# Designing a nanobody against an MSMEG_0570 family protein

The target is the MSMEG_0570 family nitrogen starvation response protein from Halomonas, or possibly one domain of it.

Target sequence: MPAIHFHVRWPDGSEDQCYSPSTVLKEYFQVGERLSVDAFVERADIALEAASQRVEQKFGFFCSSAMDQSTAIKAKAQQFGNNPQDMVEIIRID

Starting nanobody, numbered sequentially along the chain: QVQLVESGGGSVQAGGSLRLSCAASGSSFGDRPDGWYRQAPGKQRELVAAITTSGSSVYADFVKGRFTISRDNAKNTVYLQMNSLKPEDTAVYYCKARAYDSGNYLNTKDYWGQGTQVTVSS

Backbone model:
Amino acid sequence: MPAIHFHVRWPDGSEDQCYSPSTVLKEYFQVGERLSVDAFVERADIALEAASQRVEQKFGFFCSSAMDQSTAIKAKAQQFGNNPQDMVEIIRID
Amino acid sequence: QVQLVESGGGSVQAGGSLRLSCAASGSSFGDRPDGWYRQAPGKQRELVAAITTSGSSVYADFVKGRFTISRDNAKNTVYLQMNSLKPEDTAVYYCKARAYDSGNYLNTKDYWGQGTQVTVSS
């Protein structure tokens, strides 16, 4: 299964290129979608877990990159706290 | 303290259907079950389906449209409708709630139910 990236814009305007080990990620985000920081963290965490599981089941090895990416997203999200008006935008998935 | 209680498991023949329920109860937190996992003998526990607080659903690849996760917020209950069951679906099914601490996203807590057995015979 080919890996894919999802590019996001954080509430401060910074952009990150986030990694998924599986294209299954496309089923859970749409380009142009805007989510609160809380909603983004939750959905990304679960979607990356599903992507990691798909790689493990298909190829028989554990891919730590999904968990690393989820941890990085959570660490970045800490900068914005629990502000429901802060939004993350999905700019591109490729 | 959050308690998750699964119900609805049982034995069915291949091609049959079951509906699992996971009711959340306990003091102080309105944490909700966010997913269903399963574990067959000798295998690792694996994600089956999850649902976000906004209602988005995530499914494992092996589900292939056969299962549907849903939530009734008024009853604090998450459901897994399982159709077209196969012998490979035989496992103990667990619900899980993941509490995100929005003031500290790195401090998430997982709560698990005790599991309900699903057995699918050919």

All structures and binding effects here are computed predictions, and none has been measured.

## The CDR2 and CDR3 loops

The first design combines T53S and S56V in CDR2 with N104G and T108E in CDR3, and per the model it probably enhances recognition of the target. Binder S53 keeps threonine's backbone and side-chain hydrogen bonds to target E42, though not its packing. V56 trades a hydrogen bond to target R43 for nonpolar contact with it. G104, like the asparagine before it, only grazes target Q78, while E108 forms a new salt bridge with target K74 despite lying near target D45.

Elsewhere in the binder, the G103 backbone gains a hydrogen bond to target Q78, and Y100 lets go of target E42 and D45. No single substitution can take the credit, and all four carry forward into the new parent.

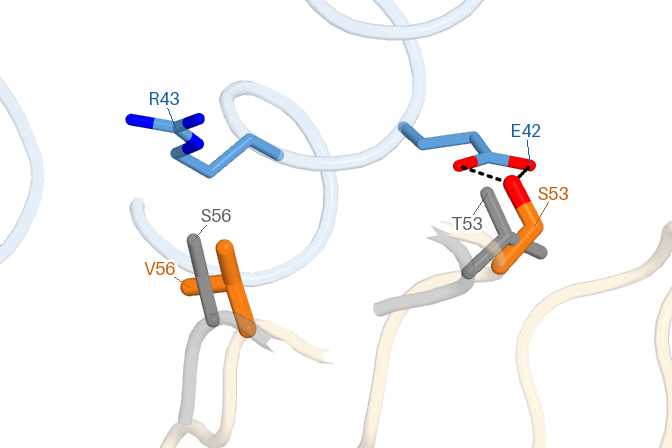
T53S and S56V beside target E42 and R43, with old side chains in gray, new ones in orange and target residues in blue. Dashes in these pictures mark polar contacts in a single prediction; the discussion ignores those that don't recur across predictions.

Next comes K109A in CDR3, for which the predicted change in binding is a large decrease. Binder K109 has no consistent contact with the target, yet with alanine the complex cannot be placed reliably. Contacts do not explain this, though the lysine may support the loop's shape or charge balance. The parent keeps K109.

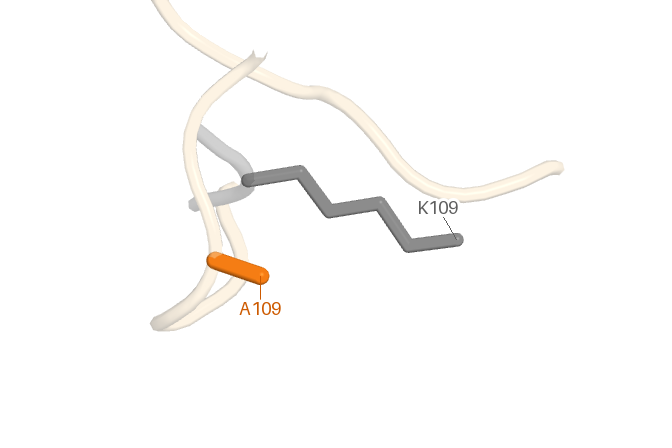
K109A overlaid on the parent's pose, with no target residue near enough to draw.

If S53D is introduced in CDR2, the computed verdict is a severe impairment of binding. The binder's serine hydrogen-bonds to target E42 through both backbone and hydroxyl, whereas the aspartate variant has no dependable binding mode. A short side chain may hold its negative charge too close to that glutamate, with little freedom to turn away. Serine stays.

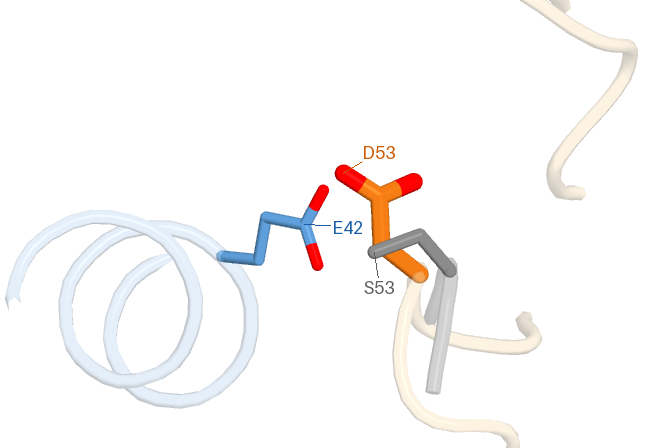
S53D overlaid on the parent's pose, next to target E42.

## The middle of CDR3

The Y100R variant's predicted affinity for the target increases. In the parent, the binder's tyrosine only brushes target V41, while arginine forms a salt bridge with target D38. A long, positive side chain suits this acidic stretch of helix, and the new ion pair probably explains the gain. This design becomes the parent.

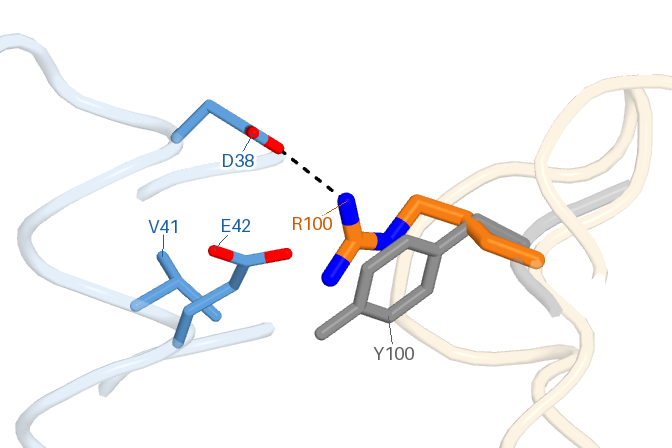
Y100R with target D38, V41 and E42.

According to the model, Y105V probably weakens recognition a great deal. Binder Y105 lies against target D38, V41, K74, A77 and Q78, with a side-chain hydrogen bond to D38 and a backbone one to Q78. Valine retains only the packing against K74, apparently being too short to span the patch. Binder L106 picks up contact with target Q78, but binder T52 loses target I46. The tyrosine is retained.

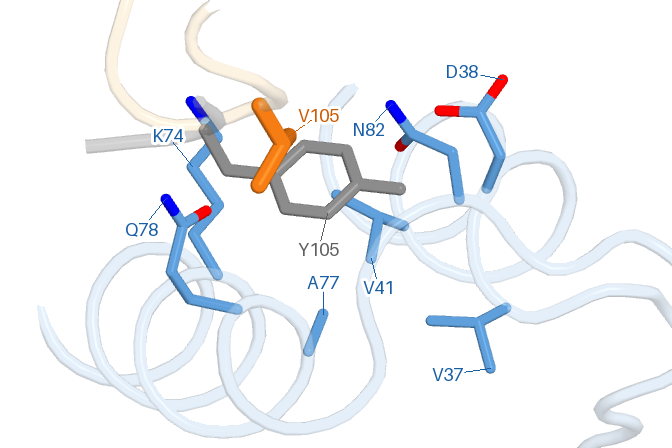
Y105V among target residues including D38, V41, K74, A77 and Q78.

For T52V in CDR2 together with K96Y, Y105F and L106I in CDR3, the expected change in binding is a steep drop. No trustworthy pose emerges, so only the old contacts can guide us. Binder T52 rests on target E42, R43 and I46, K96 is just within reach of target E49, and L106 lies against target K74 and A75. Phenylalanine at 105 preserves the ring but removes the hydroxyl that bonds to target D38. Any of these changes could contribute, and none is kept.

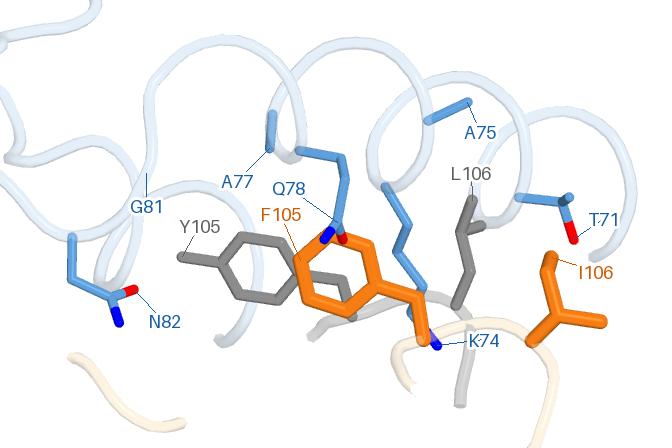
Y105F and L106I overlaid on the parent's pose, near target K74, A75, A77 and Q78.

With G103Y in CDR3, the modelled verdict is impaired binding. Glycine and tyrosine make the same backbone hydrogen bond to target Q78, and the ring adds no contact of its own. The contacts leave the decline unexplained, and the parent is unchanged.

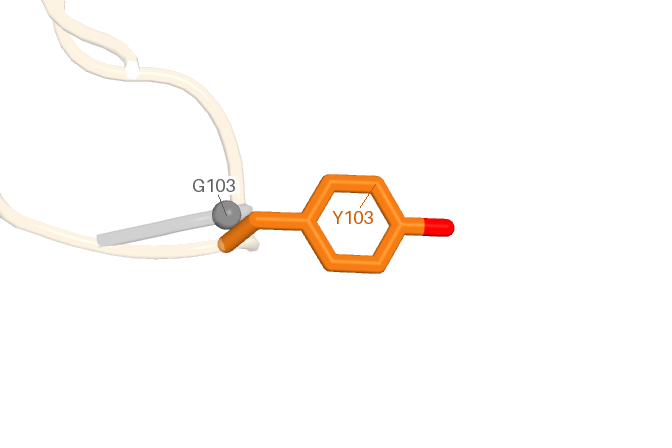
G103Y, with no target residue close enough to show.

A variant carrying S28F in CDR1, S54T in CDR2, and G103R and N107G in CDR3 has increased predicted affinity. Binder residue 28 makes no lasting contact in either form, and residue 54 shifts from grazing target E42 to grazing target A39 and R43. R103 gives up the backbone bond to target Q78 and only skims Q78 and N82. G107 makes a backbone hydrogen bond to target K74 that asparagine lacked, perhaps because glycine lets the loop bend more freely.

The effects spread further. Binder K96 gains a salt bridge with target E49, and binder R98 settles against target I46 and is no longer near the positive target K74. Meanwhile, binder Y105 loses its bond to target D38, binder T52 leaves target I46, and binder D34 approaches the similarly charged target E42. The gain belongs to the group, and all four substitutions enter the parent.

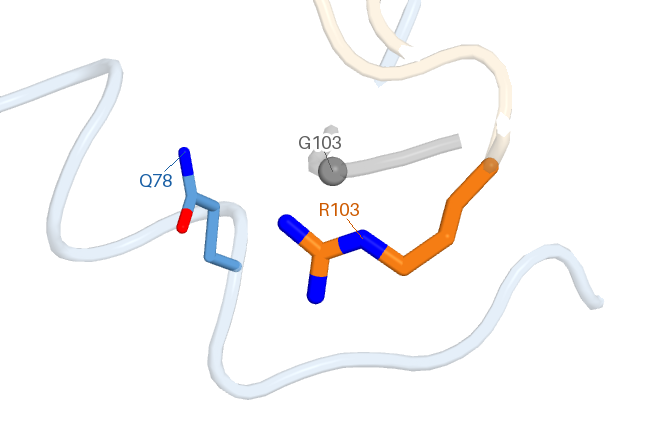
G103R near target Q78, with the previous binder overlaid on the new pose.

## CDR1 and CDR2 around target E42

Per the model, S53E probably leaves recognition about where it was. Binder E53 keeps the backbone hydrogen bond to target E42 and replaces serine's side-chain bond with packing, at the price of bringing two negative charges together. Charge alone therefore seems insufficient to explain the aspartate result. Glutamate's extra length may give its carboxylate more room, although the two were tried on different parents. Serine remains in place.

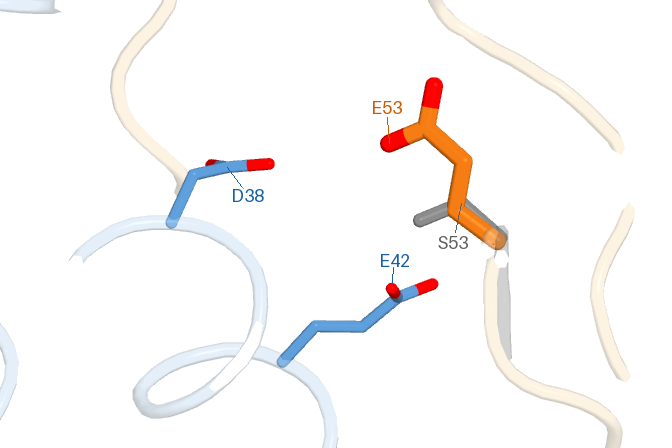
S53E beside target D38 and E42.

For D34N in CDR1, the predicted change in binding is a decrease. Asparagine removes the like-charge pairing with target E42 and makes no stable contact itself. Binder P33 gains packing on target E42 and I46, and binder L47 on target E49. However, binder K96 and R98 both lose their salt bridges to E49, and R98 also leaves I46. The aspartate may help position these positive side chains, which would outweigh its local repulsion. D34 stays.

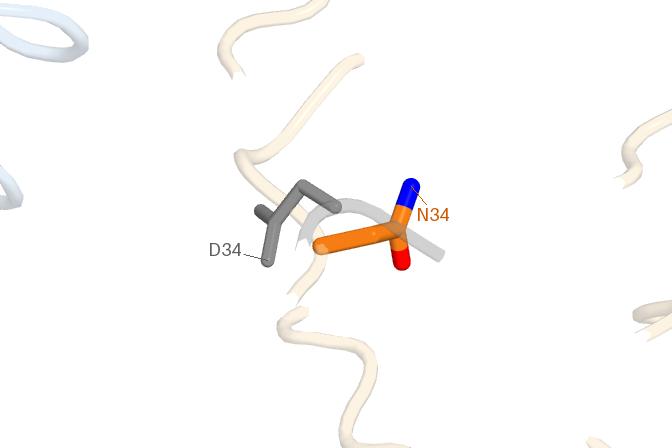
D34N, with no target residue within drawing range.

If R32K is introduced in CDR1, the computed verdict is essentially no change. Neither side chain holds a contact with the target, and both are positive, so there is little for the interface to notice. The parent keeps its arginine.

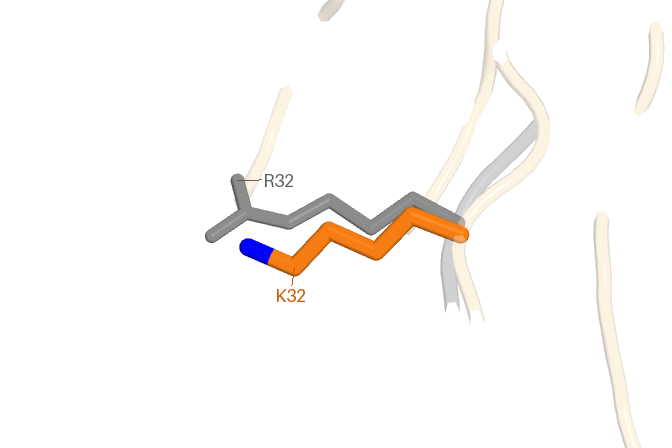
R32K, with no nearby target residue to display.

The T52I variant's modelled affinity falls sharply. This CDR2 threonine rests against target R43, and isoleucine touches both R43 and E42. Around it, though, three binder residues lose packing: L47 on target A50, V56 on target R43 and V58 on target I46. Binder Q44 gains contact with target E56, and binder D61 ends up near the negative target E27. The bulkier, nonpolar side chain seems to shift the whole binding face, so T52 is retained.

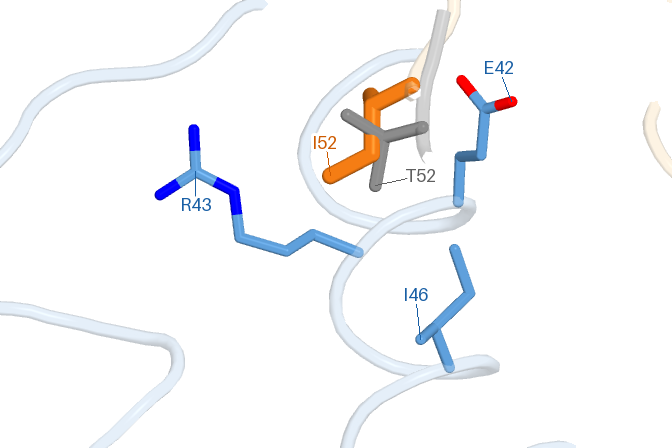
T52I with target E42, R43 and I46.

## CDR3 contacts and their CDR2 neighbors

In the model, S53P in CDR2 plus R103K, G104W and E108M in CDR3 probably damages recognition severely. There is no reliable structure of the complex to inspect. Proline lacks the backbone NH and hydroxyl with which binder S53 can bond to target E42. Methionine cannot reproduce binder E108's salt bridge to target K74 and is a poor substitute in its hydrogen bond to target T71. Binder R103 and G104 touch the target only lightly, but tryptophan adds considerable bulk. These possible causes cannot be separated, and the parent stands.

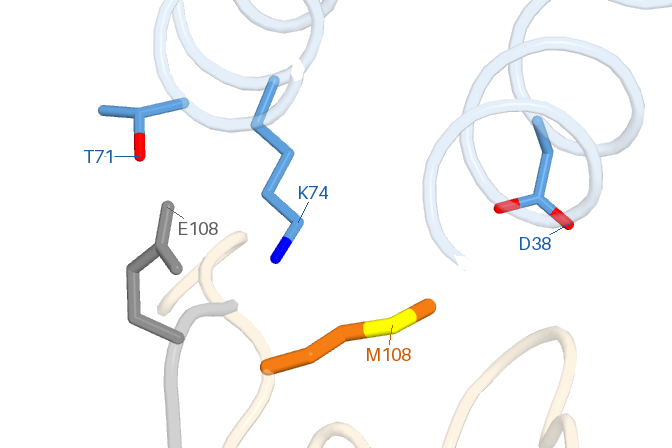
E108M overlaid on the parent's pose, with target D38, T71 and K74.

For V56I and S57T in CDR2 with R98G and G107D in CDR3, the predicted change in binding is a large decrease. The CDR2 pair keep their contacts, with residue 56 against target R43 and residue 57 grazing target Y28. Glycine at 98, however, erases the salt bridges to target D45 and E49 and the packing on target I46. D107 loses the backbone bond to target K74.

Binder K96 also parts from target E49 and binder T52 from target R43, while binder D34's repulsion with target E42 disappears. Losing the arginine is a plausible cause, but it is not tested alone. None of the four carries forward.

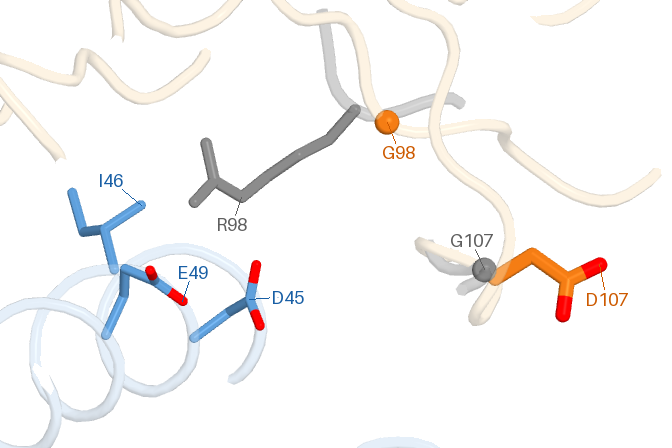
R98G and G107D, shown with target D45, I46 and E49.

With D110P in CDR3, the expected verdict is heavily impaired binding. Neither aspartate nor proline engages the target, and the only contact lost is between binder V56 and target R43. That hardly accounts for so large an effect, so proline may be constraining the base of the loop. The parent keeps D110.

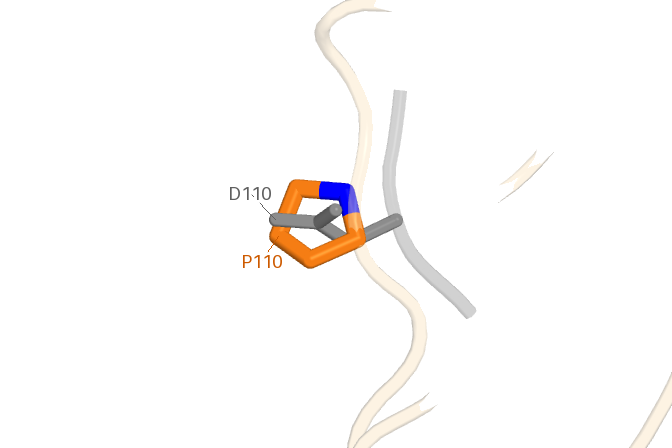
D110P, with no target residue close enough to appear.

Predicted affinity drops steeply for the variant with T54F, V56T and Y59F in CDR2 and Y105E in CDR3. Its position on the target is uncertain. In the parent, binder T54 skims target A39 and R43, V56 packs against R43, and Y59 brushes target Y28. Y105 now hydrogen-bonds to the backbone of target F80. Glutamate replaces that ring and hydroxyl with a negative charge, while residue 54 grows and residue 56 turns polar. The blame cannot be assigned, and the set is dropped.

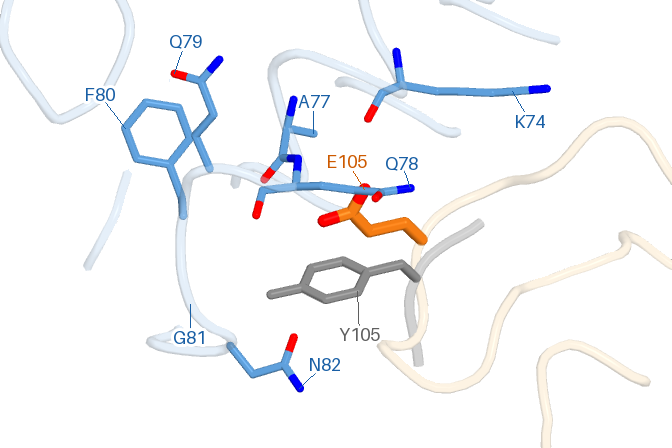
Y105E overlaid on the parent's pose, near target K74, A77, Q78 and F80.

Per the model, I51L, S53R and V56Q in CDR2 with R103H in CDR3 probably impair recognition greatly, again leaving no credible pose. Binder I51 only grazes target I46, and binder R103 only grazes target Q78 and N82. Arginine at 53 looks complementary to target E42 but may be too large where serine fits, and glutamine replaces valine's compact nonpolar contact with target R43. Neither explanation is isolated, and the parent is retained.

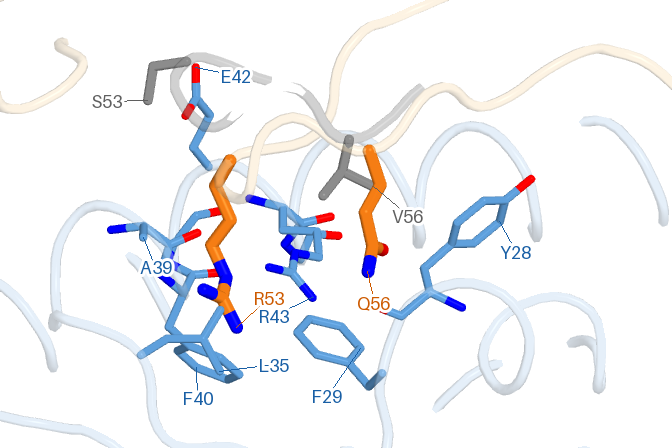
S53R and V56Q overlaid on the parent's pose, with target residues including Y28, A39, E42 and R43.

## The whole interface

The best design carries S28F, T53S, S54T, S56V, Y100R, G103R, N104G, N107G and T108E. It has a confidently modelled interface and is predicted to bind far better than the starting nanobody.

Final sequence: QVQLVESGGGSVQAGGSLRLSCAASGSFFGDRPDGWYRQAPGKQRELVAAITSTGVSVYADFVKGRFTISRDNAKNTVYLQMNSLKPEDTAVYYCKARARDSRGYLGEKDYWGQGTQVTVSS

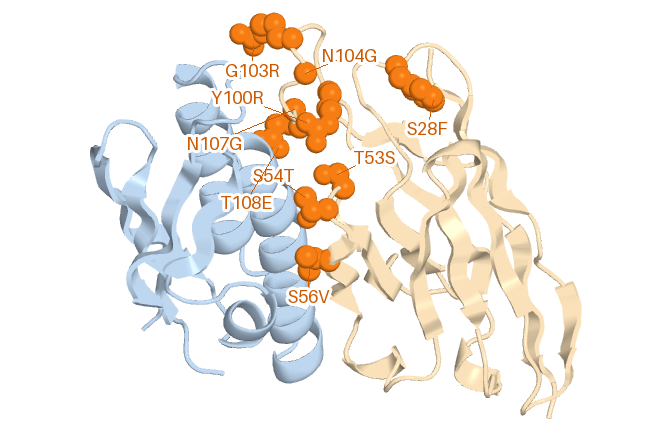
The final complex, with the target in pale blue, the binder in pale orange and side chains that differ from the start as orange spheres.

The predictions favor positive CDR3 side chains along the target's acidic helix: binder R100 for target D38, R98 for D45 and E49, and K96 for E49. Of these, only R100 has its benefit shown by a single substitution. Farther along the loop, the best design uses tyrosine at 105, leucine at 106 against target V41 and E42, and G107 and E108 to engage target K74.

In CDR2, they favor compact residues, with binder S53 bonding to target E42, T52 and V56 against target R43, and A50 and V58 against target I46. The binder's framework, never varied here, completes the surface: Y37 meets target E49, E46 meets Q57, L47 meets A50 and Q53, and D61 pairs with R54.

The predictions argue against isoleucine at binder position 52, aspartate at 53, tyrosine at 103 and valine at 105. They also favor keeping binder D34, K109 and D110, which make no attractive contact with the target, yet lose predicted binding when replaced by asparagine, alanine and proline, respectively.